# Mutating a minibinder against a YdjC-like protein

The target was the cellobiose phosphotransferase system YdjC-like protein from Enterobacteriaceae.

Target sequence: MERVLIVNADDFGLSKGQNYGIIEACRNGVVTSTTALVNGAAIDHAAQLSRSTPELAVGMHFVLTLGEPLSAMPGLTRDGRLGKWIWQQAEEDSLPLEEIAHELACQYHRFVELFGHEPTHIDSHHHVHMFAQIYPIVAAFAREKGIALRIDRQVAAAE

Starting binder sequence: MDDYTLKQVRFEITRRPSPHVAEGILHFESDDGERIRVPVTFTYKDAADLARFKEMLRARGIVVN

Structure prediction before any mutation:
Amino acid sequence: MERVLIVNADDFGLSKGQNYGIIEACRNGVVTSTTALVNGAAIDHAAQLSRSTPELAVGMHFVLTLGEPLSAMPGLTRDGRLGKWIWQQAEEDSLPLEEIAHELACQYHRFVELFGHEPTHIDSHHHVHMFAQIYPIVAAFAREKGIALRIDRQVAAAE
Amino acid sequence: MDDYTLKQVRFEITRRPSPHVAEGILHFESDDGERIRVPVTFTYKDAADLARFKEMLRARGIVVN
Repeated sequence: MERVLIVNADDFGLSKGQNYGIIEACRNGVVTSTTALVNGAAIDHAAQLSRSTPELAVGMHFVLTLGEPLSAMPGLTRDGRLGKWIWQQAEEDSLPLEEIAHELACQYHRFVELFGHEPTHIDSHHHVHMFAQIYPIVAAFAREKGIALRIDRQVAAAE
Repeated sequence: MDDYTLKQVRFEITRRPSPHVAEGILHFESDDGERIRVPVTFTYKDAADLARFKEMLRARGIVVN
């Protein structure tokens, strides 16, 4: 009897190539779950492929470091874009927590709109949910929705 | 409709941030030579479990380090 491992592929929706790679890895039995970037350029393609791949668990990849947010985030964007300056703001205790909580809800609702179901789990791009200021927001949201939060408890933000 | 054929599947373990977690990249190549890199994270119980996972990959024709 083969042991079932949990293997999560990141960045579903980033590009069509990424999407095809994730689907192929799932069909080969290597990948069991993925997390989707709802602001990804190929997210509609990802959602389409997911409907024909029911064995792939699809969660949400909360993003605060790449692309454009779904809501207005003047406290975290530069020229309308997200970036890695979030690390400095976390060190300075200047994260716009109300904007972050609102954006989390916006990304969740976009996920449900795209996929037609709630995400099976949540993680984040560049592990931003592991910041002490952000983790309570994401954890409370996941608990309220009854959604698993994927945690890399021993992984530093070394990306 | 795109019919996207991928060649050469290789799994590269890049980091082991804890005794129970590994990070890696699945590598594919499309028919027209595009390289696809899929970041993955996986959890295992111990070193023997990791070794069995690598053997499972090899049994599926996946090259792994």

All structures and effects of mutations were computed predictions, not measurements.

## F53M+R60L

F53M+R60L was predicted to bind about as well as the starting design, which remained the baseline. In the binder's helix, Phe53 had touched target Leu5 and Val7, whereas methionine reached only Leu5. Leu60 gave up arginine's hydrogen bond to the backbone of target Asn28. A new contact between binder Tyr44 and target Leu5 may have offset these losses.

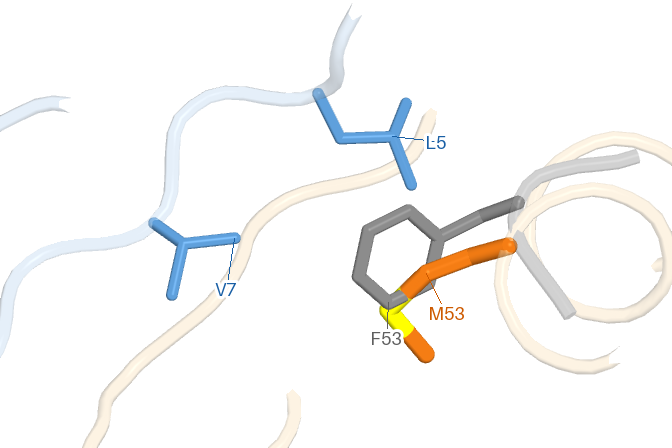
F53M beside target Leu5 and Val7, with the old side chain gray, the new one orange and target residues blue. Each close-up shows one of several predicted models, with close polar atoms joined by dashes; the text goes by what most predictions agree on, which may be fewer bonds.

## R15M+F28I

R15M+F28I left predicted binding essentially unchanged and was not kept. Binder position 15 made no lasting target contact either way. On the second strand, Phe28 had spanned target Gly21, Glu24 and Ala25, while the smaller isoleucine met only Gly21. Gains elsewhere, including binder Phe11 against target Val30, possibly compensated.

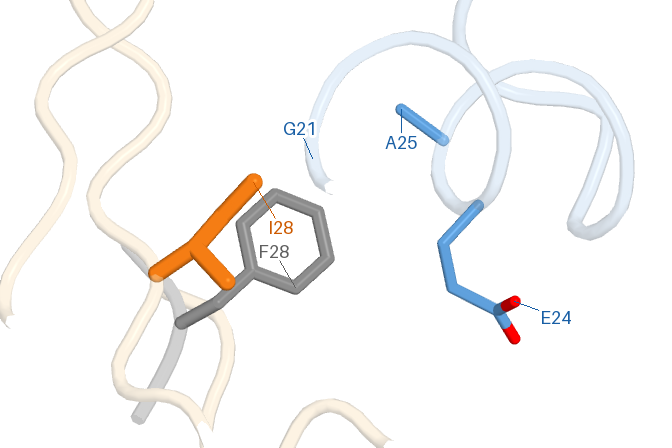
F28I with target Gly21, Glu24 and Ala25.

## L6N+T41Q

With L6N+T41Q, predicted binding was similar, so the baseline stood. Binder Asn6 stayed against target Glu24 and added a hydrogen bond to it. Binder Gln41 preserved the backbone pairing with target Asn8 and bonded to Arg150. These extra polar contacts brought no evident benefit, perhaps because they merely replaced bonds to water.

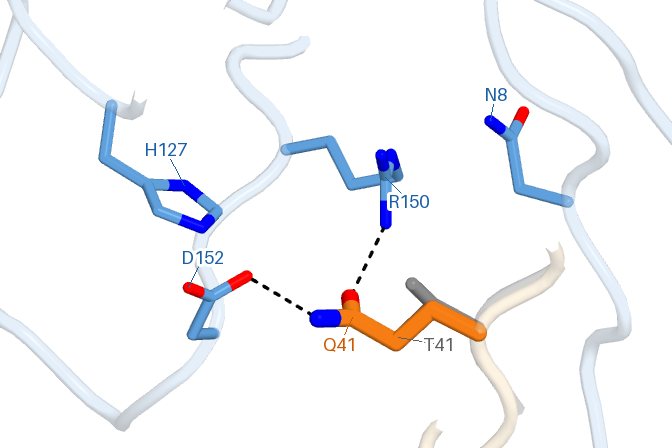
T41Q with target Asn8, His127, Arg150 and Asp152.

## L6F+F53L+L57K

The L6F+F53L+L57K variant was predicted to bind worse and was dropped. Binder Leu6 had rested on target Glu24, Phe53 on Leu5 and Val7, and Leu57 on Val30. The variant could not be placed reliably, so its contacts were unknown. A charged lysine facing nonpolar Val30 was one plausible liability.

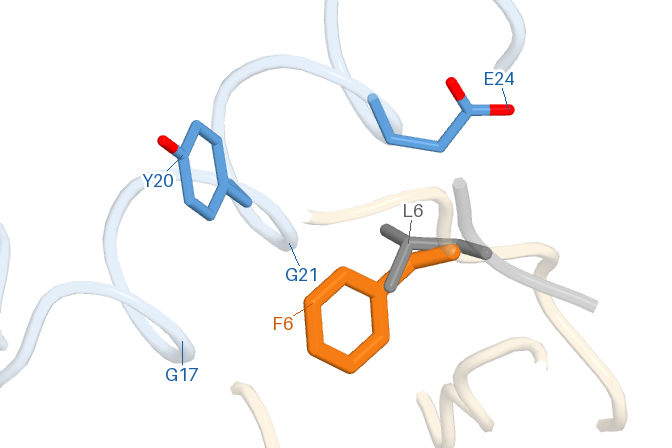
L6F with target Gly17, Tyr20, Gly21 and Glu24.

## F28S+T41L+F42W

Predicted binding worsened with F28S+T41L+F42W, which was also discarded. No dependable arrangement of the complex emerged. Serine removed the ring that had covered target Gly21, Glu24 and Ala25, leucine replaced a threonine paired with target Asn8, and tryptophan added bulk where phenylalanine had met target Val7. Any of these could have contributed.

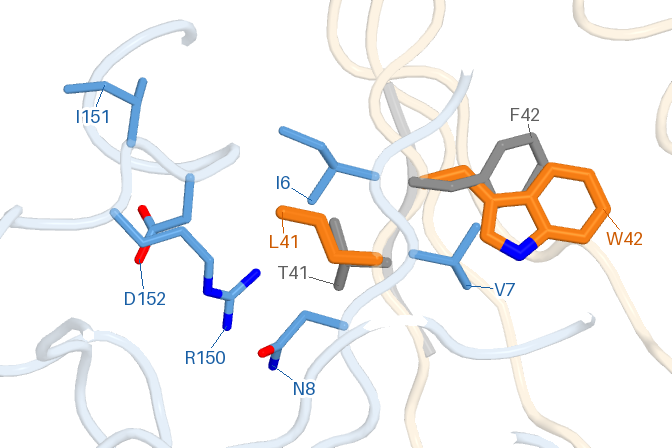
T41L+F42W with target Ile6, Val7, Asn8 and Arg150.

## Q8L+F42V

Q8L+F42V was predicted to bind far better and became the baseline. On the binder's first strand, Gln8 had lacked a stable partner, but leucine reached target Val30, a natural hydrophobic match. On the third strand, Val42 kept phenylalanine's contact with target Val7.

Binder Val40 also gained contact with target Asn8, Phe53 with Val30, and Thr41 hydrogen-bonded to Arg150, although binder Leu6 left target Glu24. A compact, strand-favoring valine may have let the chains settle together, but neither mutation was tested alone.

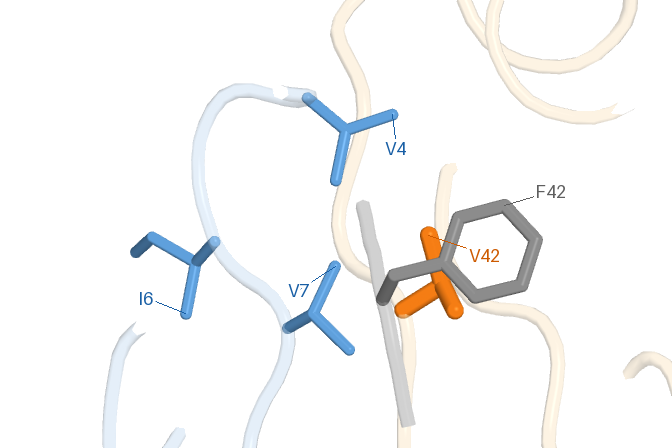
F42V with target Val4, Ile6 and Val7.

## T43P+L57I

T43P+L57I gave far worse predicted binding and was rejected. Binder Thr43 had shared a backbone hydrogen bond with target Ile6. Proline, which has no amide hydrogen to donate, only leaned against that residue, probably disrupting the strand pairing. Binder Ile57 still touched target Val30, but Leu8 no longer did, and Thr41 lost its bond to target Arg150.

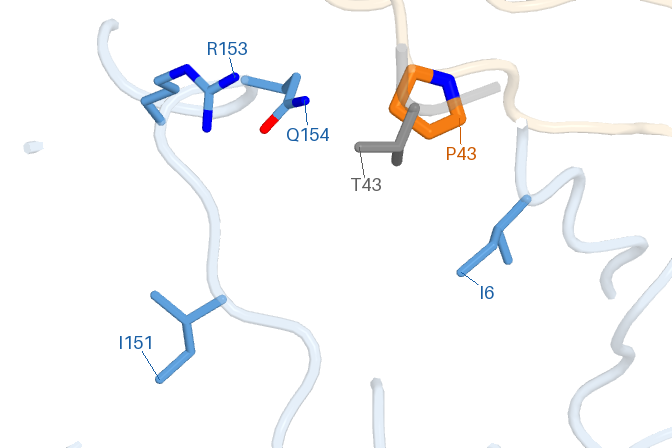
T43P with target Ile6, Ile151, Arg153 and Gln154.

## E23F+L26A

E23F+L26A made little difference to predicted binding and was not adopted. On the binder's second strand, Glu23 had grazed target His127, whereas phenylalanine lay against Asp152. Shortening Leu26 removed its contact with target Val30, but binder Phe11 picked up that residue, possibly covering the loss.

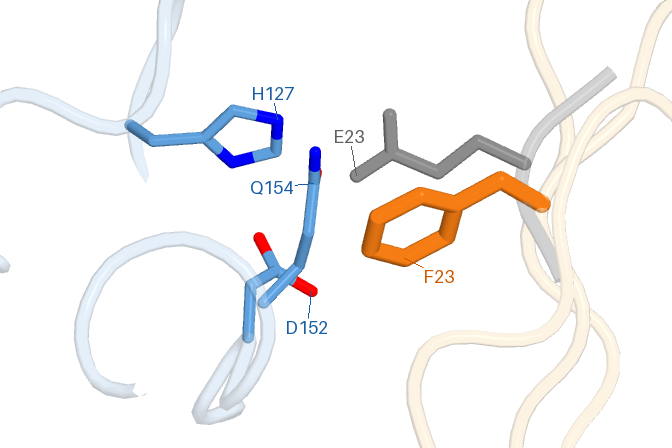
E23F with target His127, Asp152 and Gln154.

## Y4F+P17D+V21P

The baseline also outlasted Y4F+P17D+V21P, which was predicted to bind worse. Binder Phe4 met target Tyr20 as tyrosine had. Positions 17 and 21 lost faint contacts around target Asp152, and binder Thr41 lost its bond to target Arg150. Proline may have distorted the second strand, though its effect was not isolated.

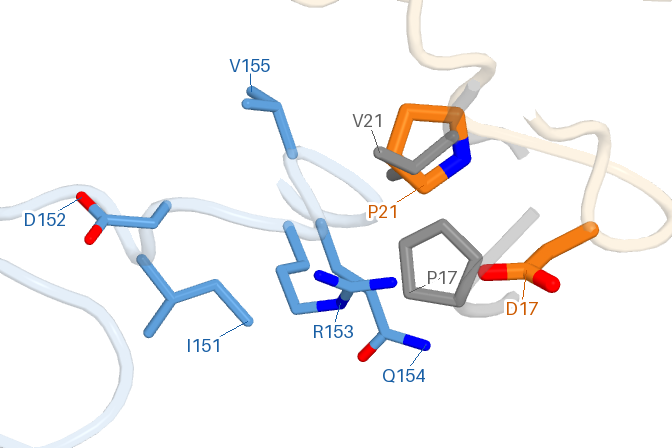
V21P+P17D with the target stretch from Ile151 to Val155.

## D32E+P39S+K45A

D32E+P39S+K45A was predicted to bind better, and all three mutations joined the baseline. In a binder loop, Lys45 had no settled contact, while alanine nestled against target Arg3. Removing a positive charge near that arginine may have helped. Binder Ser39 retained proline's backbone bond to target Asp10, and position 32 stayed off the interface. The credit could not be divided among them.

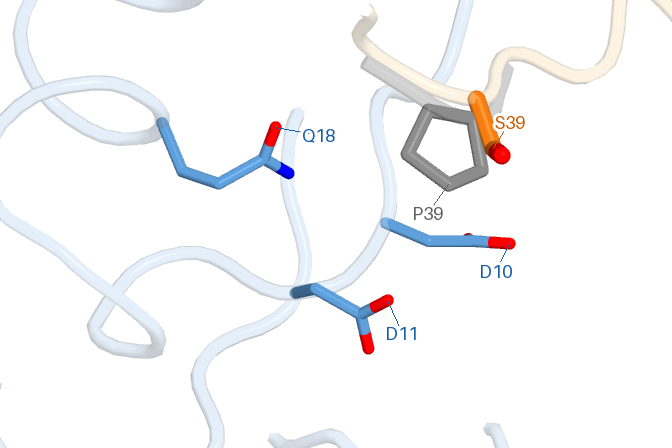
P39S with target Asp10, Asp11 and Gln18.

## L8F+R37M

Predicted binding was far worse for L8F+R37M, so it was set aside. Binder Phe8 still contacted target Val30, and Met37 skimmed target Gln18 as arginine had. The contacts did not explain the drop, although the ring may have fitted less well than leucine.

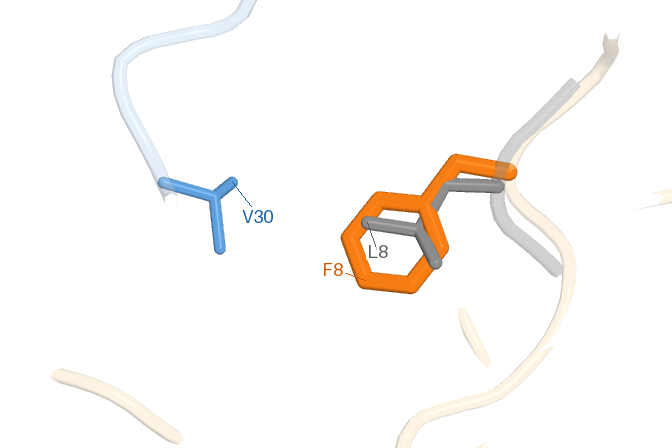
L8F with target Val30.

## I36L+R52D

I36L+R52D was predicted to bind worse and went no further. On the binder's third strand, Leu36 kept the contact with target Gly17 and added Gln18. In the helix, Asp52 removed a positive charge close to target Arg3 but found no partner. Both changes looked harmless or helpful, leaving the decline unexplained.

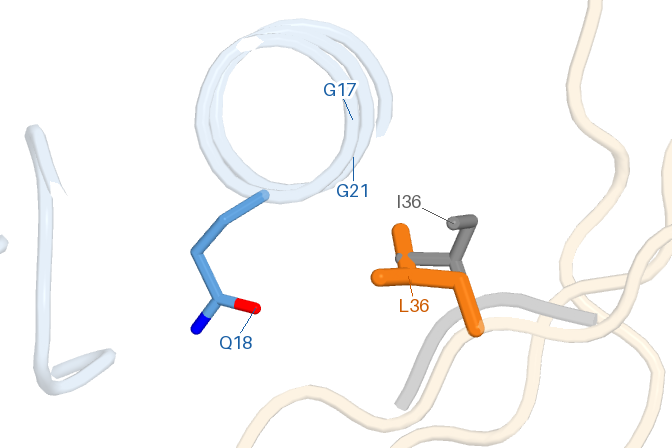
I36L with target Gly17, Gln18 and Gly21.

## I36V+D46R

Better predicted binding made I36V+D46R the new baseline. The binder's smaller Val36 still sat against target Gly17, while Arg46 lost aspartate's slight contact with target Arg3. Binder Val38 traded target Gly21 for Ala9, Phe28 left Glu24, and Asp49 lost a salt bridge to Arg3. Valine may have seated the strand more comfortably, but the contacts offered no clear cause.

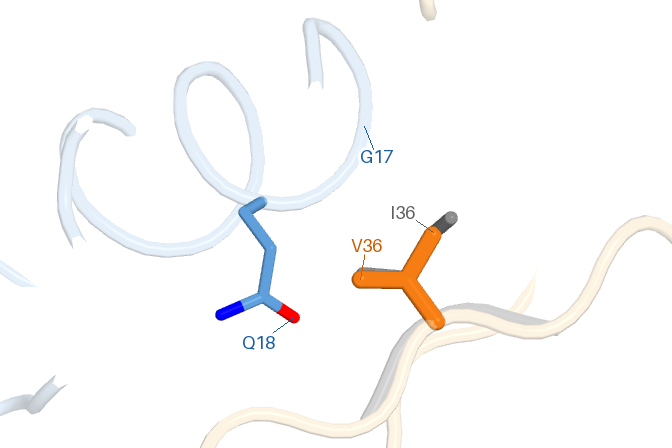
I36V with target Gly17 and Gln18.

## P17D+V36L+T43E

P17D+V36L+T43E was predicted to bind worse and was not retained. Binder Glu43 kept the backbone bond to target Ile6 and added a salt bridge to Arg150, while Asp17 brushed target Gln154 and Val155. Binder Leu36 stayed on target Gly17, but Val38 lost Ala9. Giving up two beta-branched residues, which favor strands, may have outweighed the new charge pair.

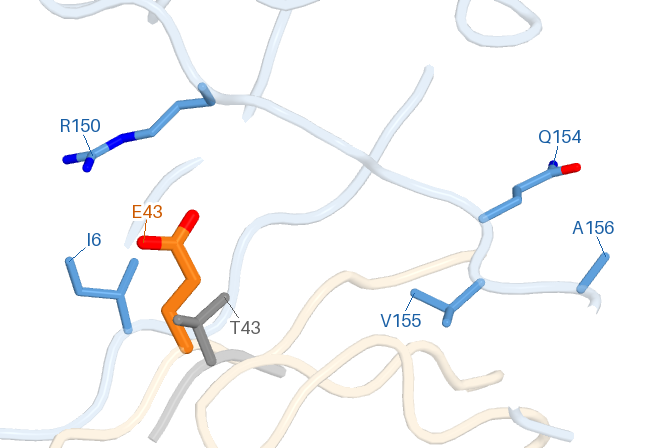
T43E with target Ile6, Arg150, Gln154 and Val155.

## P17H+T43I+F53M

For P17H+T43I+F53M, predicted binding was far worse, and the baseline held. Binder position 17 remained out of contact, and Ile43 stayed paired with target Ile6. Met53 kept target Leu5 but lost Val7 and Val30, and binder Leu8 and Leu57 also left Val30. F53M had been tolerated alongside R60L, so this hydrophobic cluster may have come to depend on the ring, or the other mutations may have contributed.

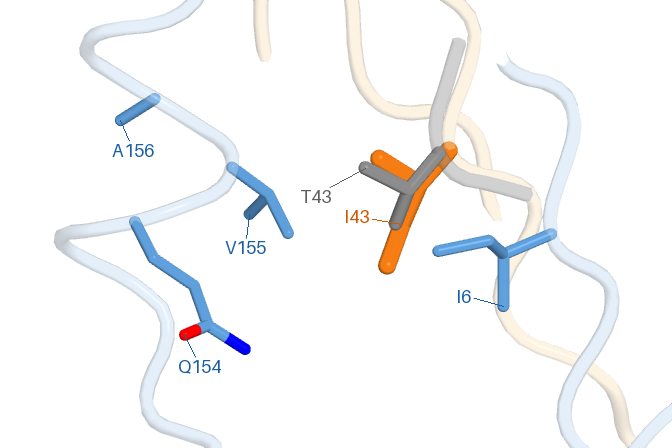
T43I with target Ile6, Gln154, Val155 and Ala156.

## L6V+D49S

L6V+D49S was predicted to bind much like the baseline and did not replace it. Binder Val6 kept target Tyr20 and added Glu24. In the helix, Ser49 exchanged aspartate's contact with target Val4 for glancing ones with Arg3 and Leu5. Either both positions were tolerant or the effects cancelled.

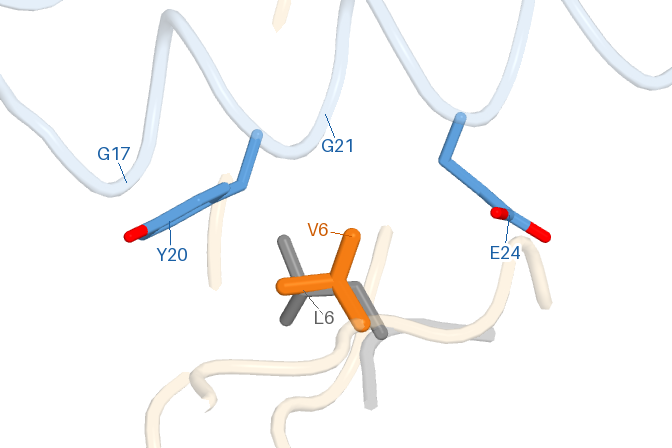
L6V with target Gly17, Tyr20, Gly21 and Glu24.

## E23Q+R60E

E23Q+R60E was predicted to bind far worse and was discarded. Binder Glu23 had formed a salt bridge with target Arg153 despite nearby Asp152, whereas neutral glutamine only grazed His127. Binder Glu60 could not donate arginine's hydrogen bond to the backbone of target Asn28. Earlier variants had tolerated uncharged replacements at both positions, so the charge reversal, or a salt bridge that mattered more in this baseline, may have been responsible.

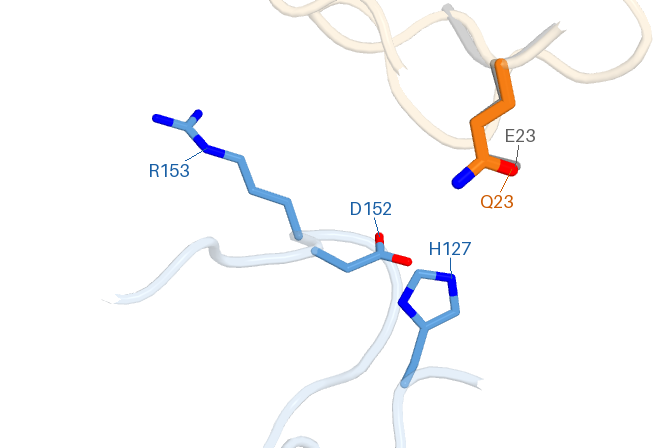
E23Q with target His127, Asp152 and Arg153.

## V38G+T43W+Y44W

Far worse predicted binding ruled out V38G+T43W+Y44W. On the binder's third strand, glycine gave up Val38's contacts with target Ala9 and Ile22, and Trp44 met target Leu5 more loosely than tyrosine had. Trp43 kept its backbone bond and spread over target Ile6, Arg150 and Val155, yet binder Val40 lost target Val7 and Asn8. Flexible glycine and two bulky rings plausibly unsettled the strand.

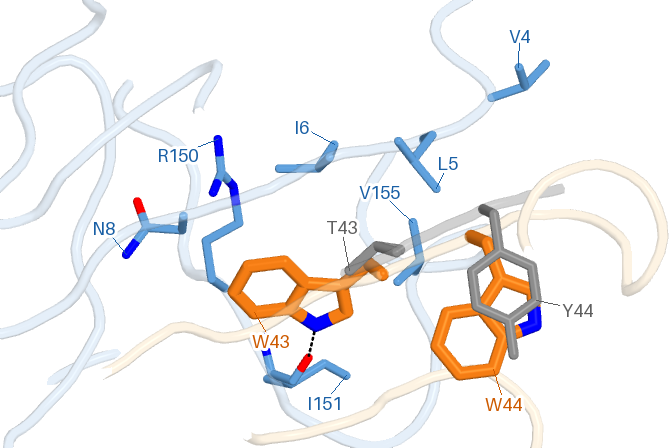
T43W+Y44W with target Val4, Leu5, Ile6, Arg150 and Val155.

## V21I+V42Y

V21I+V42Y was predicted to bind far worse, leaving the baseline in place. Binder Ile21 gained only a marginal contact with target Asp152, and Tyr42 touched target Leu5 and Val7 as valine had. However, binder Val38 lost target Ala9, and binder Arg46 came near the similarly charged target Arg3. Crowding at position 42 would fit the earlier results with phenylalanine and tryptophan.

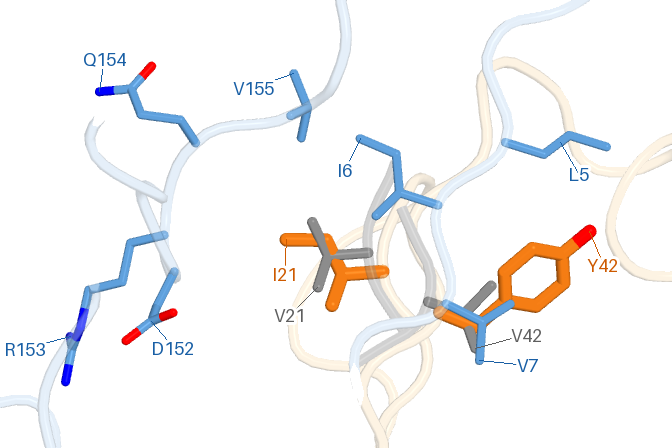
V42Y+V21I with target Leu5, Ile6, Val7 and Asp152.

## The resulting design

The best design carried Q8L+D32E+I36V+P39S+F42V+K45A+D46R and was predicted to bind far better than the start.

Final binder sequence: MDDYTLKLVRFEITRRPSPHVAEGILHFESDEGERVRVSVTVTYARAADLARFKEMLRARGIVVN

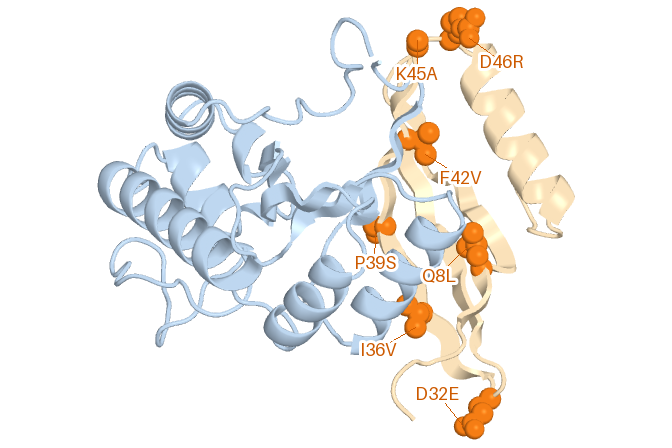
The final complex, with the target pale blue, the binder pale orange and the mutated side chains as orange spheres.

## What this target wants from a binder

The predictions favored a paired strand, with binder positions 39, 41, 43 and 45 making backbone hydrogen bonds to target Asp10, Asn8, Ile6 and Val4. Compact side chains suited it: valine at 36, 38, 40 and 42, threonine at 41 and 43, and alanine at 45. They also favored a hydrophobic cluster around target Val30, built from binder Leu8, Phe53 and Leu57, with Leu26 more dispensable. Binder Glu23 and Arg60 supplied polar links to target Arg153 and Asn28.

Disfavored variants carried an aromatic ring at binder position 8 or 42, leucine at 36, glycine at 38, a replacement for Thr43, lysine at 57 or glutamate at 60. Because mutations always came in groups, these individual preferences remained inferences. Added hydrogen bonds or salt bridges did not reliably improve predicted binding, and preserving the strand and its hydrophobic neighbors appeared to matter more.